Biochemist: What is the starting design, and how does it sit?

Structural biologist: It is a 64-residue helical minibinder against an HTH tetR-type domain-containing protein. Every structure and outcome here is a model prediction, so experiments might show something different.

Biochemist: The target sequence is: MAITTKAALLRVAETQMRSKGYSAFSYADLAAQIGIRKASIHHHFPTKESLGAELIKDYIKRFDATLSSIEEMNTDPLLRLRGFARLFIISANEGLLPLCGALAAEMAALPLSLQGLTRVFFESQLDWLQATLNDGVRQRNWSLDKPVETYAFMLLSSLEGASLIDWTLGRSTDTLAGFDYLLETLVTRS

The starting binder is: MTELERLEAKVRRYARLVRIYKALWKRNGGSKNSPDYTLYEFAKWMLRRAKRYLARYLRREAAA

Predicted complex (target, then binder):
């Protein structure tokens, strides 16, 4: 089955978004990279905002499908949290920021629709982490002495922060360092 | 806040966002090609996801 021009555009634009941000790439850049005319891009996506919205939606849906796979492969909440964190290593090994981090860095410059999608993307990750942490309480893997929201925020923050630092330094060695520490503390303290 | 209360609150939140984003989409012309439509469609997807989390929780509680 052949990849459509529209699908190819979304994949290339995603890489541009995760490497240099929404503001810095143009339809001319995409056209040159794919080997098509700018007019063809405008046919599929009349505005950059429409391309960005579809790109973000597609990425979030793929991310959620991956989280579902992690859940299917692992009944243990600890292994689910480790699987979530591994997605950040994958981004680091690609030499790219996670999409949510790249968008957050430009939040004020994004059109309002893309700001909305970015908020929903972060919320979806926090929701999943909160559900997984509460599963760990139910299964007696750990107890929580703070609201579950606080733990989820700390875990996601550690991954996003480490990803940004590793990306800036051109490496992937510390992406999980904060996450692993917080997780070890959660498990051993309980 | 209990886990049930948190899950129910998320369903209510996303239901509200669906209404807000639908109204925004219609106010801005109602085109299915607009980014507002994409945001509205995605809010609906998030509501379905929140409902799945709540349903999963309730099934686990019934089994315990």
């Amino acid at each position: 089955m052949a990849i459509t021009t529209k699908a190819a555009l979304l994949r290339v634009a995603e890489t541009q978004m995760r490497s240099k941000g929404y503001s810095a790439f143009s339809y001319a850049d995409l056209a040159a990279q794919i080997g098509i005319r700018k007019a063809s891009i405008h046919h599929h996506f009349p505005t950059k905002e429409s391309l960005g919205a579809e790109l973000i939606k597609d990425y979030i849906k793929r991310f959620d499908a991956t989280l579902s796979s992690i859940e299917e492969m692992n009944t243990d909440p600890l292994l689910r949290l480790r699987g979530f964190a591994r997605l950040f290593i994958i981004s680091a090994n690609e030499g790219l920021l996670p999409l949510c981090g790249a968008l957050a860095a430009e939040m004020a410059a994004l059109p309002l629709s893309l700001q909305g999608l970015t908020r929903v993307f972060f919320e979806s990750q926090l929701d999943w982490l909160q559900a997984t942490l509460n599963d760990g309480v139910r299964q007696r893997n750990w107890s929580l002495d703070k609201p579950v929201e606080t733990y989820a925020f700390m875990l996601l923050s550690s991954l996003e922060g480490a990803s940004l630092i590793d990306w800036t330094l051109g490496r992937s060695t510390d992406t999980l360092a904060g996450f692993d520490y917080l997780l070890e503390t959660l498990v051993t303290r309980s | 806040m209990t886990e049930l209360e948190r899950l129910e609150a998320k369903v209510r939140r996303y239901a509200r966002l669906v209404r807000i984003y639908k109204a925004l989409w219609k106010r801005n012309g109602g085109s299915k090609n607009s980014p507002d439509y994409t945001l509205y469609e995605f809010a609906k997807w998030m509501l379905r996801r929140a409902k799945r989390y709540l349903a999963r929780y309730l099934r686990r509680e019934a089994a315990a």

Structural biologist: The binder's first helix meets a polar stretch of the target, from Glu123 to Arg138. Its second helix lays Leu39, Phe42 and Met46 along a largely nonpolar patch that includes the target's Ile60, Leu117 and Val120. Further along, binder Arg49 and Arg56 form salt bridges with target Asp64 and Glu71. This is our initial parent sequence.

Biochemist: Do Y21F, R49E, R60H and E61M together damage binding?

Structural biologist: They do; predicted binding suffers badly, and no reliable placement emerges. R49E puts a negative charge where arginine paired with target Asp64, a plausible cause. But binder positions 60 and 61 also give up charges that paired with target Asp135 and Arg138, so blame is uncertain.

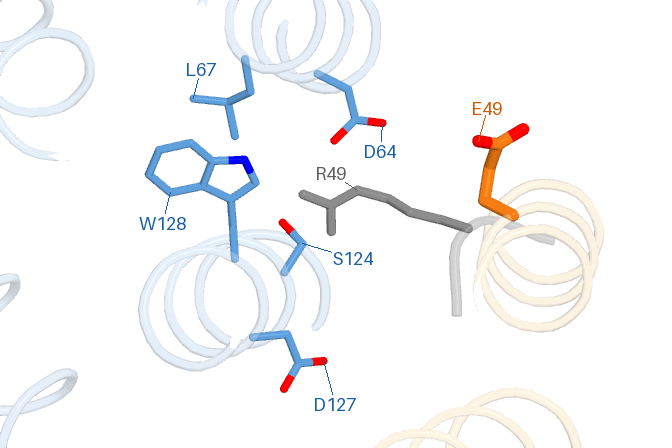
R49E near target Asp64 and Ser124, with the old side chain gray, the new one orange and target residues blue. Only one of the repeated predictions is pictured each time, with dashes for its possible hydrogen bonds; a bond that most other predictions lack is treated as absent in the text.

Biochemist: Is the D36N candidate stronger or weaker than the parent sequence?

Structural biologist: Neither; it is predicted to bind equivalently. Binder Asp36 only grazes target Ser113, and asparagine makes no lasting contact, so this charge seems unimportant. The parent sequence stays.

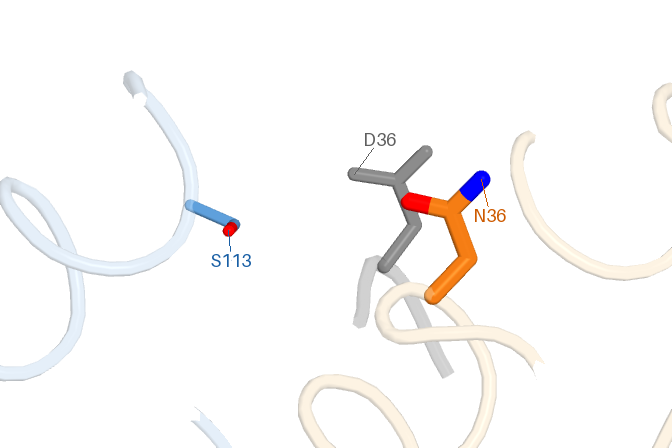
D36N beside target Ser113.

Biochemist: What do E3Q, P35H and Y53R do to affinity?

Structural biologist: They lower predicted affinity, and the binder's position becomes uncertain. Its Glu3 had paired with target Arg138, Pro35 rested against target Glu49 and Ser50, and Tyr53 against target Asp127 and Trp128. Disturbing any of these could contribute.

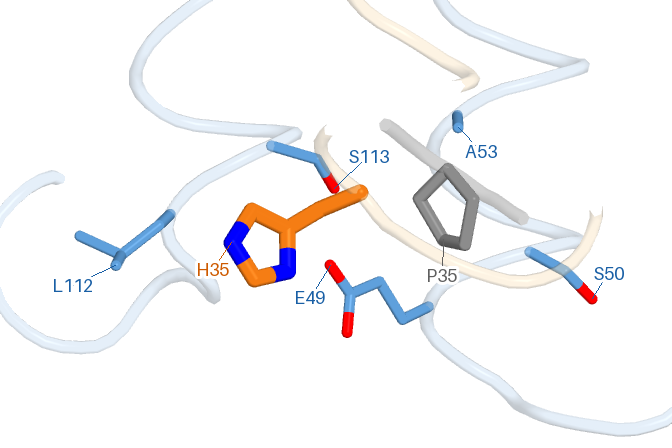
P35H near target Glu49, Ser50 and Ala53.

Biochemist: What happens with P35I, M46F and R56E?

Structural biologist: Nothing really; modelled binding is roughly unchanged. Binder Ile35 reaches target Ala53 and Ser113, and Phe46 adds target Ile60, while Glu56 loses the bridge to target Glu71. Gains may offset losses, and we keep the parent sequence.

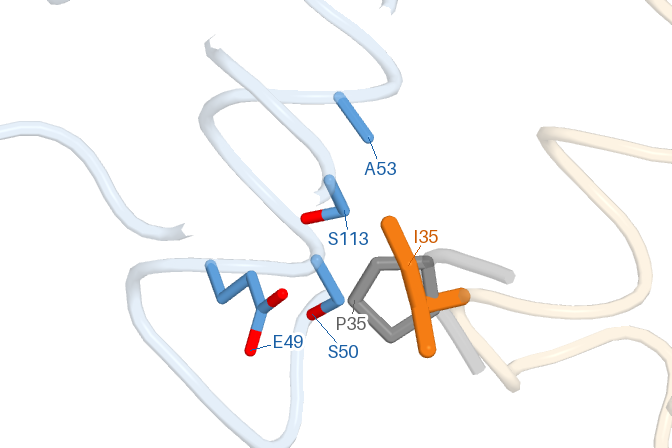
P35I among target Glu49, Ala53 and Ser113.

Biochemist: Does R56K push affinity up or down?

Structural biologist: Neither direction, the predictions suggest. The lysine trades target Glu71 for a salt bridge with Asp135, while approaching the target's positive Arg80. It looks like an even exchange and isn't retained.

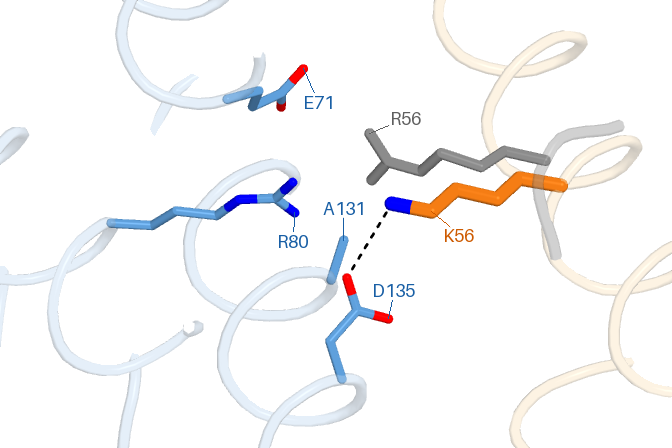
R56K with target Glu71, Arg80 and Asp135.

Biochemist: Does Y53W hurt binding?

Structural biologist: It doesn't; computed binding is stable. Tryptophan lies against target Asp127 and Trp128 just as tyrosine does, so the larger ring finds no new partner. Tyrosine stays.

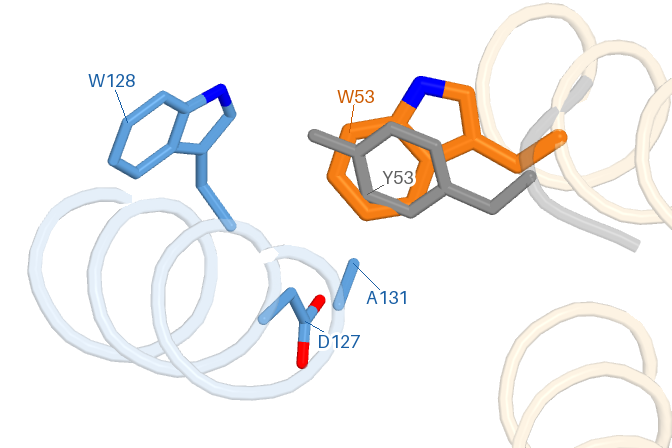
Y53W beside target Asp127 and Trp128.

Biochemist: Which describes the R13F candidate, stronger or weaker?

Structural biologist: A stronger binder, as modelled. Arg13, on the binder's first helix, had a salt bridge with target Glu123, and phenylalanine has no consistent partner. The contacts don't explain the gain, but this becomes the parent sequence.

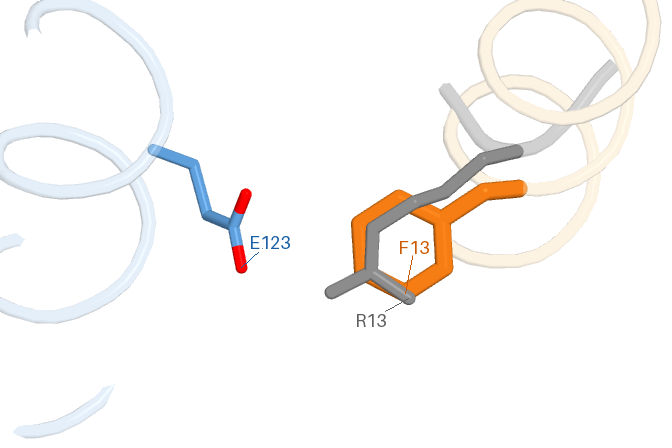
R13F beside target Glu123.

Biochemist: What does Y14W do to affinity?

Structural biologist: It lowers it in the prediction. The binder exchanges tyrosine's hydrogen bond to target Asp127 for contact with target Val120. That bond also vanished in candidates that held steady, so its loss is an incomplete explanation. We keep the parent sequence.

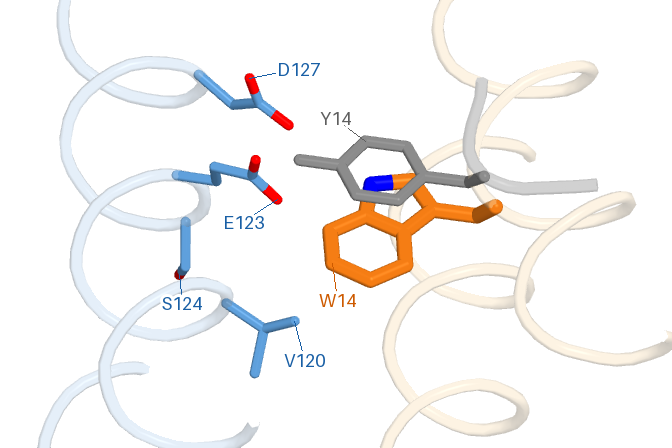
Y14W near target Val120 and Asp127.

Biochemist: What if we go with Y57F?

Structural biologist: Predicted binding is about the same. Binder Tyr57 only brushes target Arg138, and phenylalanine has no regular contact, so the hydroxyl appears to contribute little. The substitution is set aside.

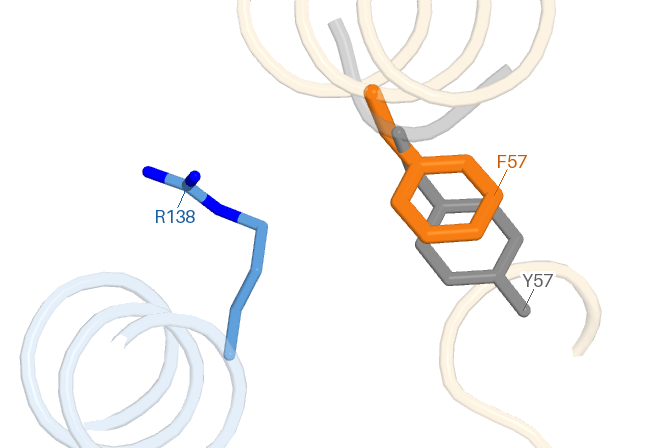
Y57F near target Arg138.

Biochemist: Does W45F move affinity up or down?

Structural biologist: Up, by prediction. Both rings lean on target Asp64, but now binder Phe42 also reaches target Phe121. Perhaps the smaller ring lets its neighbor settle further into the nonpolar patch. W45F joins the parent sequence.

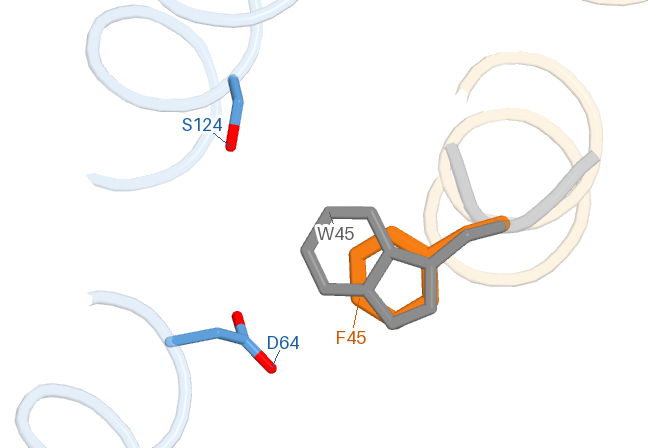
W45F with target Asp64 and Ser124.

Biochemist: Is T38S damaging?

Structural biologist: No; predicted binding improves. Threonine sat against target Ala53, Lys57 and Leu117, whereas serine hydrogen-bonds to target Glu54 and Lys57. The binder shifts, bringing its Phe45 against target Lys61. Removing a methyl group may allow that new seating, and we carry it forward.

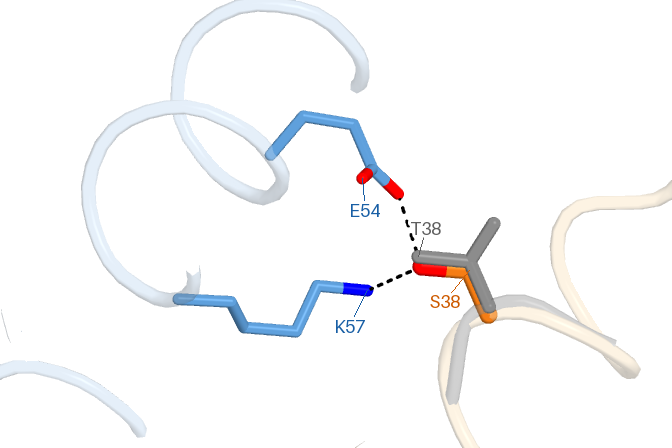
T38S with target Glu54 and Lys57, the old binder overlaid on the new pose.

Biochemist: With E3Y, Y14W, L24I and P35A, is the candidate stronger or weaker?

Structural biologist: Stronger in the model, and all four are kept. Binder Tyr3 spreads across target Gln130, Asn134 and Val148, where glutamate hydrogen-bonded to Asn134. Trp14 lies against target Val120, which tyrosine only skimmed, while binder Ile24 and Ala35 make no persistent contact. Y14W was unfavorable alone, so either the context has changed or the other substitutions compensate.

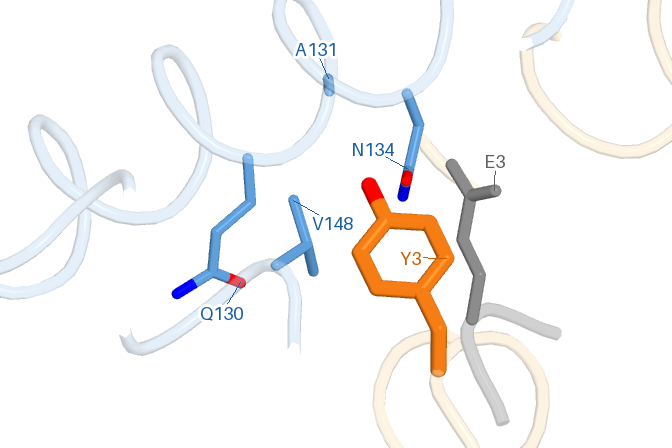
E3Y among target Gln130, Asn134 and Val148.

Biochemist: What do Y3E, R6W and F42T do to affinity?

Structural biologist: They raise predicted affinity, giving a new parent sequence. The restored binder Glu3 pairs with target Arg138. Trp6 gives up arginine's bridge to target Glu149, but covers target Gln130 and Ala131 and hydrogen-bonds to Gln130. Thr42 keeps target Ile60 and Leu117 while losing Lys57 and Val120. The binder shifts again, and its Phe13 and Trp14 meet target Glu123. No single substitution can take the credit.

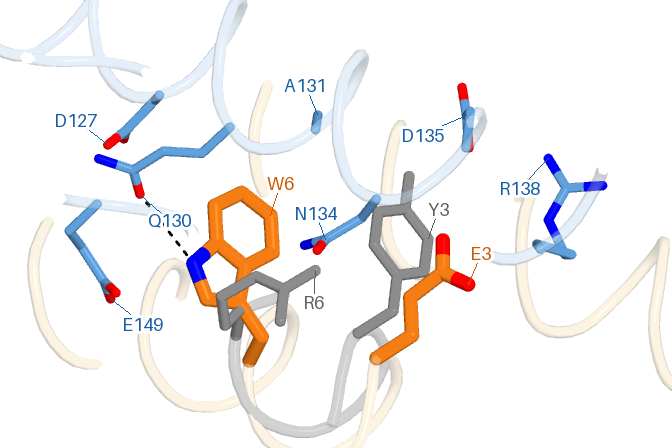
R6W and Y3E near target Gln130, Ala131 and Arg138, the old binder overlaid on the new pose.

Biochemist: What happens with E41K, R52F, R56L and R60K?

Structural biologist: Modelled binding gets much weaker. Binder positions 52 and 56 lose their bridges to target Asp64 and Glu71. Lys41 sits at the fringe by target Lys57, and Lys60 remains near the like-charged target Arg138. R56E was tolerated in an earlier combination, so losing Arg52, or both bridges together, may matter more.

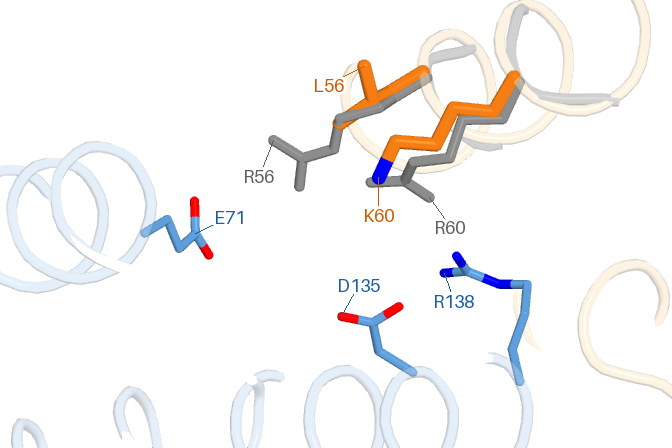
R60K and R56L near target Glu71, Asp135 and Arg138.

Biochemist: Does L39W send affinity up or down?

Structural biologist: Down, as computed. Tryptophan keeps leucine's contacts with target Gly116 and Leu117 and adds Ser113. The ring may be too bulky this close to the target helix, though the contacts alone don't show that. Leucine stays.

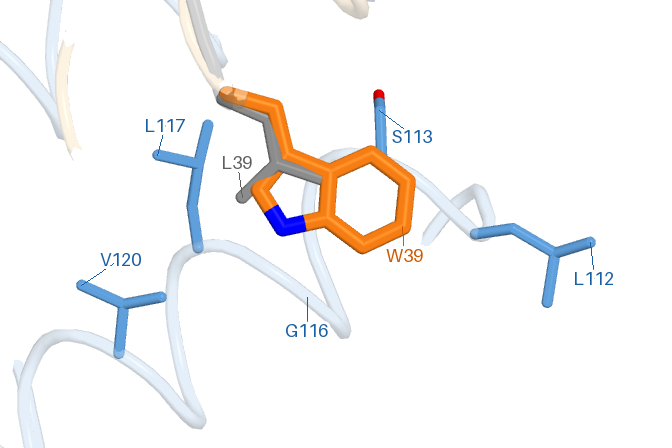
L39W against target Ser113, Gly116 and Leu117.

Biochemist: Do L39V, E41L, T42R and R49M harm binding?

Structural biologist: They do; predicted binding falls sharply. Binder Val39 keeps leucine's partners, and Leu41 makes no stable contact. Arg42 reaches target Asp64 and Ser124, whereas Met49 loses arginine's bonds to both, and binder Phe45 comes away from the target. Arg42 may be a poor stand-in for Arg49, though neither change is isolated.

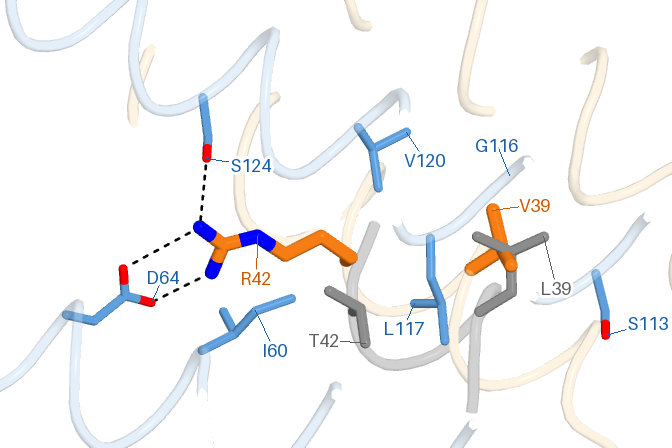
T42R and L39V with target Ile60, Asp64, Leu117 and Ser124.

Biochemist: Is the Y53F candidate stronger or weaker?

Structural biologist: Neither; the prediction is equivalent. Both rings rest on target Ala131, suggesting that the hydroxyl is dispensable. The parent sequence stands.

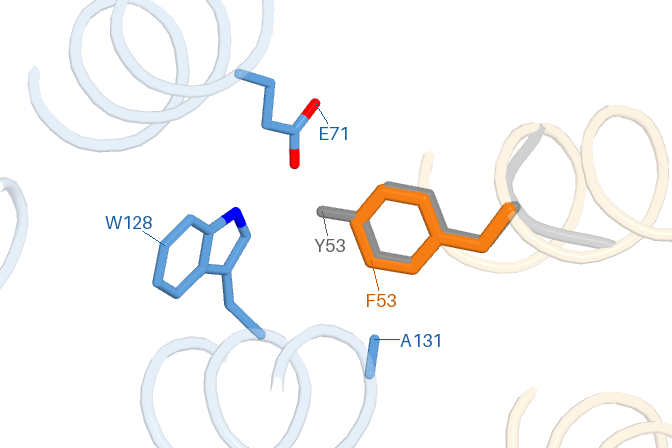
Y53F near target Trp128 and Ala131.

Biochemist: What do E3L, K10H and R49Y do to affinity?

Structural biologist: They greatly lower predicted affinity, leaving no dependable pose. They remove the binder charges that paired with target Arg138, Asp127 and Asp64, respectively. Those pairs may help locate both helices, but their contributions can't be separated.

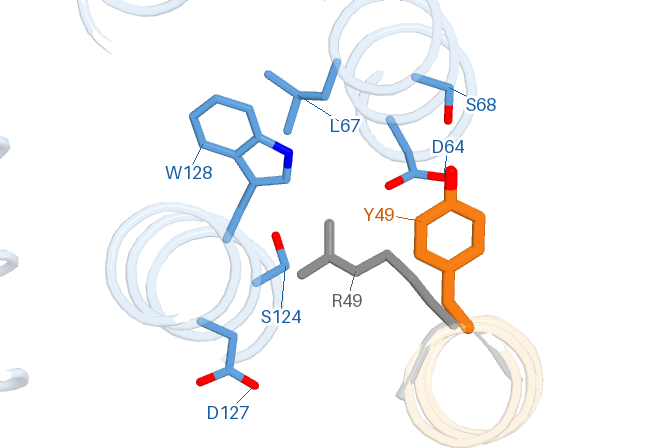
R49Y near target Asp64 and Ser124, the variant overlaid on the earlier design's pose.

Biochemist: Which design comes out best overall?

Structural biologist: The parent sequence established by Y3E, R6W and F42T. It is predicted to bind far better than the start, with a confidently modelled interface, and carries R6W, R13F, Y14W, L24I, P35A, T38S, F42T and W45F.

Its sequence is: MTELEWLEAKVRFWARLVRIYKAIWKRNGGSKNSADYSLYETAKFMLRRAKRYLARYLRREAAA

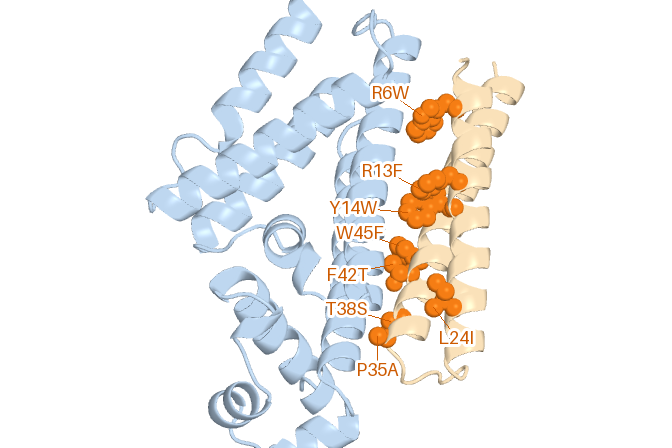
The final complex, with the target pale blue, the binder pale orange and side chains that differ from the start as orange spheres.

Biochemist: So what does this target want from a binder?

Structural biologist: The predictions favor modest side chains where the second helix lies close to the target. Serine beats threonine at binder position 38, leucine beats tryptophan at 39, and phenylalanine beats tryptophan at 45. Binder Thr42 and Met46 fill out that face, and any of the three aromatics tried suits position 53.

They also favor positive charges facing the target's acids: binder Arg49 and Arg52 at Asp64, Arg56 at Glu71, and Lys10 at Asp127. Every candidate replacing Arg49 fares far worse, though always with other substitutions present. On the first helix, the best model pairs Glu3 with target Arg138 and uses aromatics at 6, 13 and 14, with only Phe13 shown to help alone.

The predictions argue against extra bulk at binder position 39 and against stripping several salt bridges at once, and they offer little reward for conservative changes at peripheral positions 36 and 57.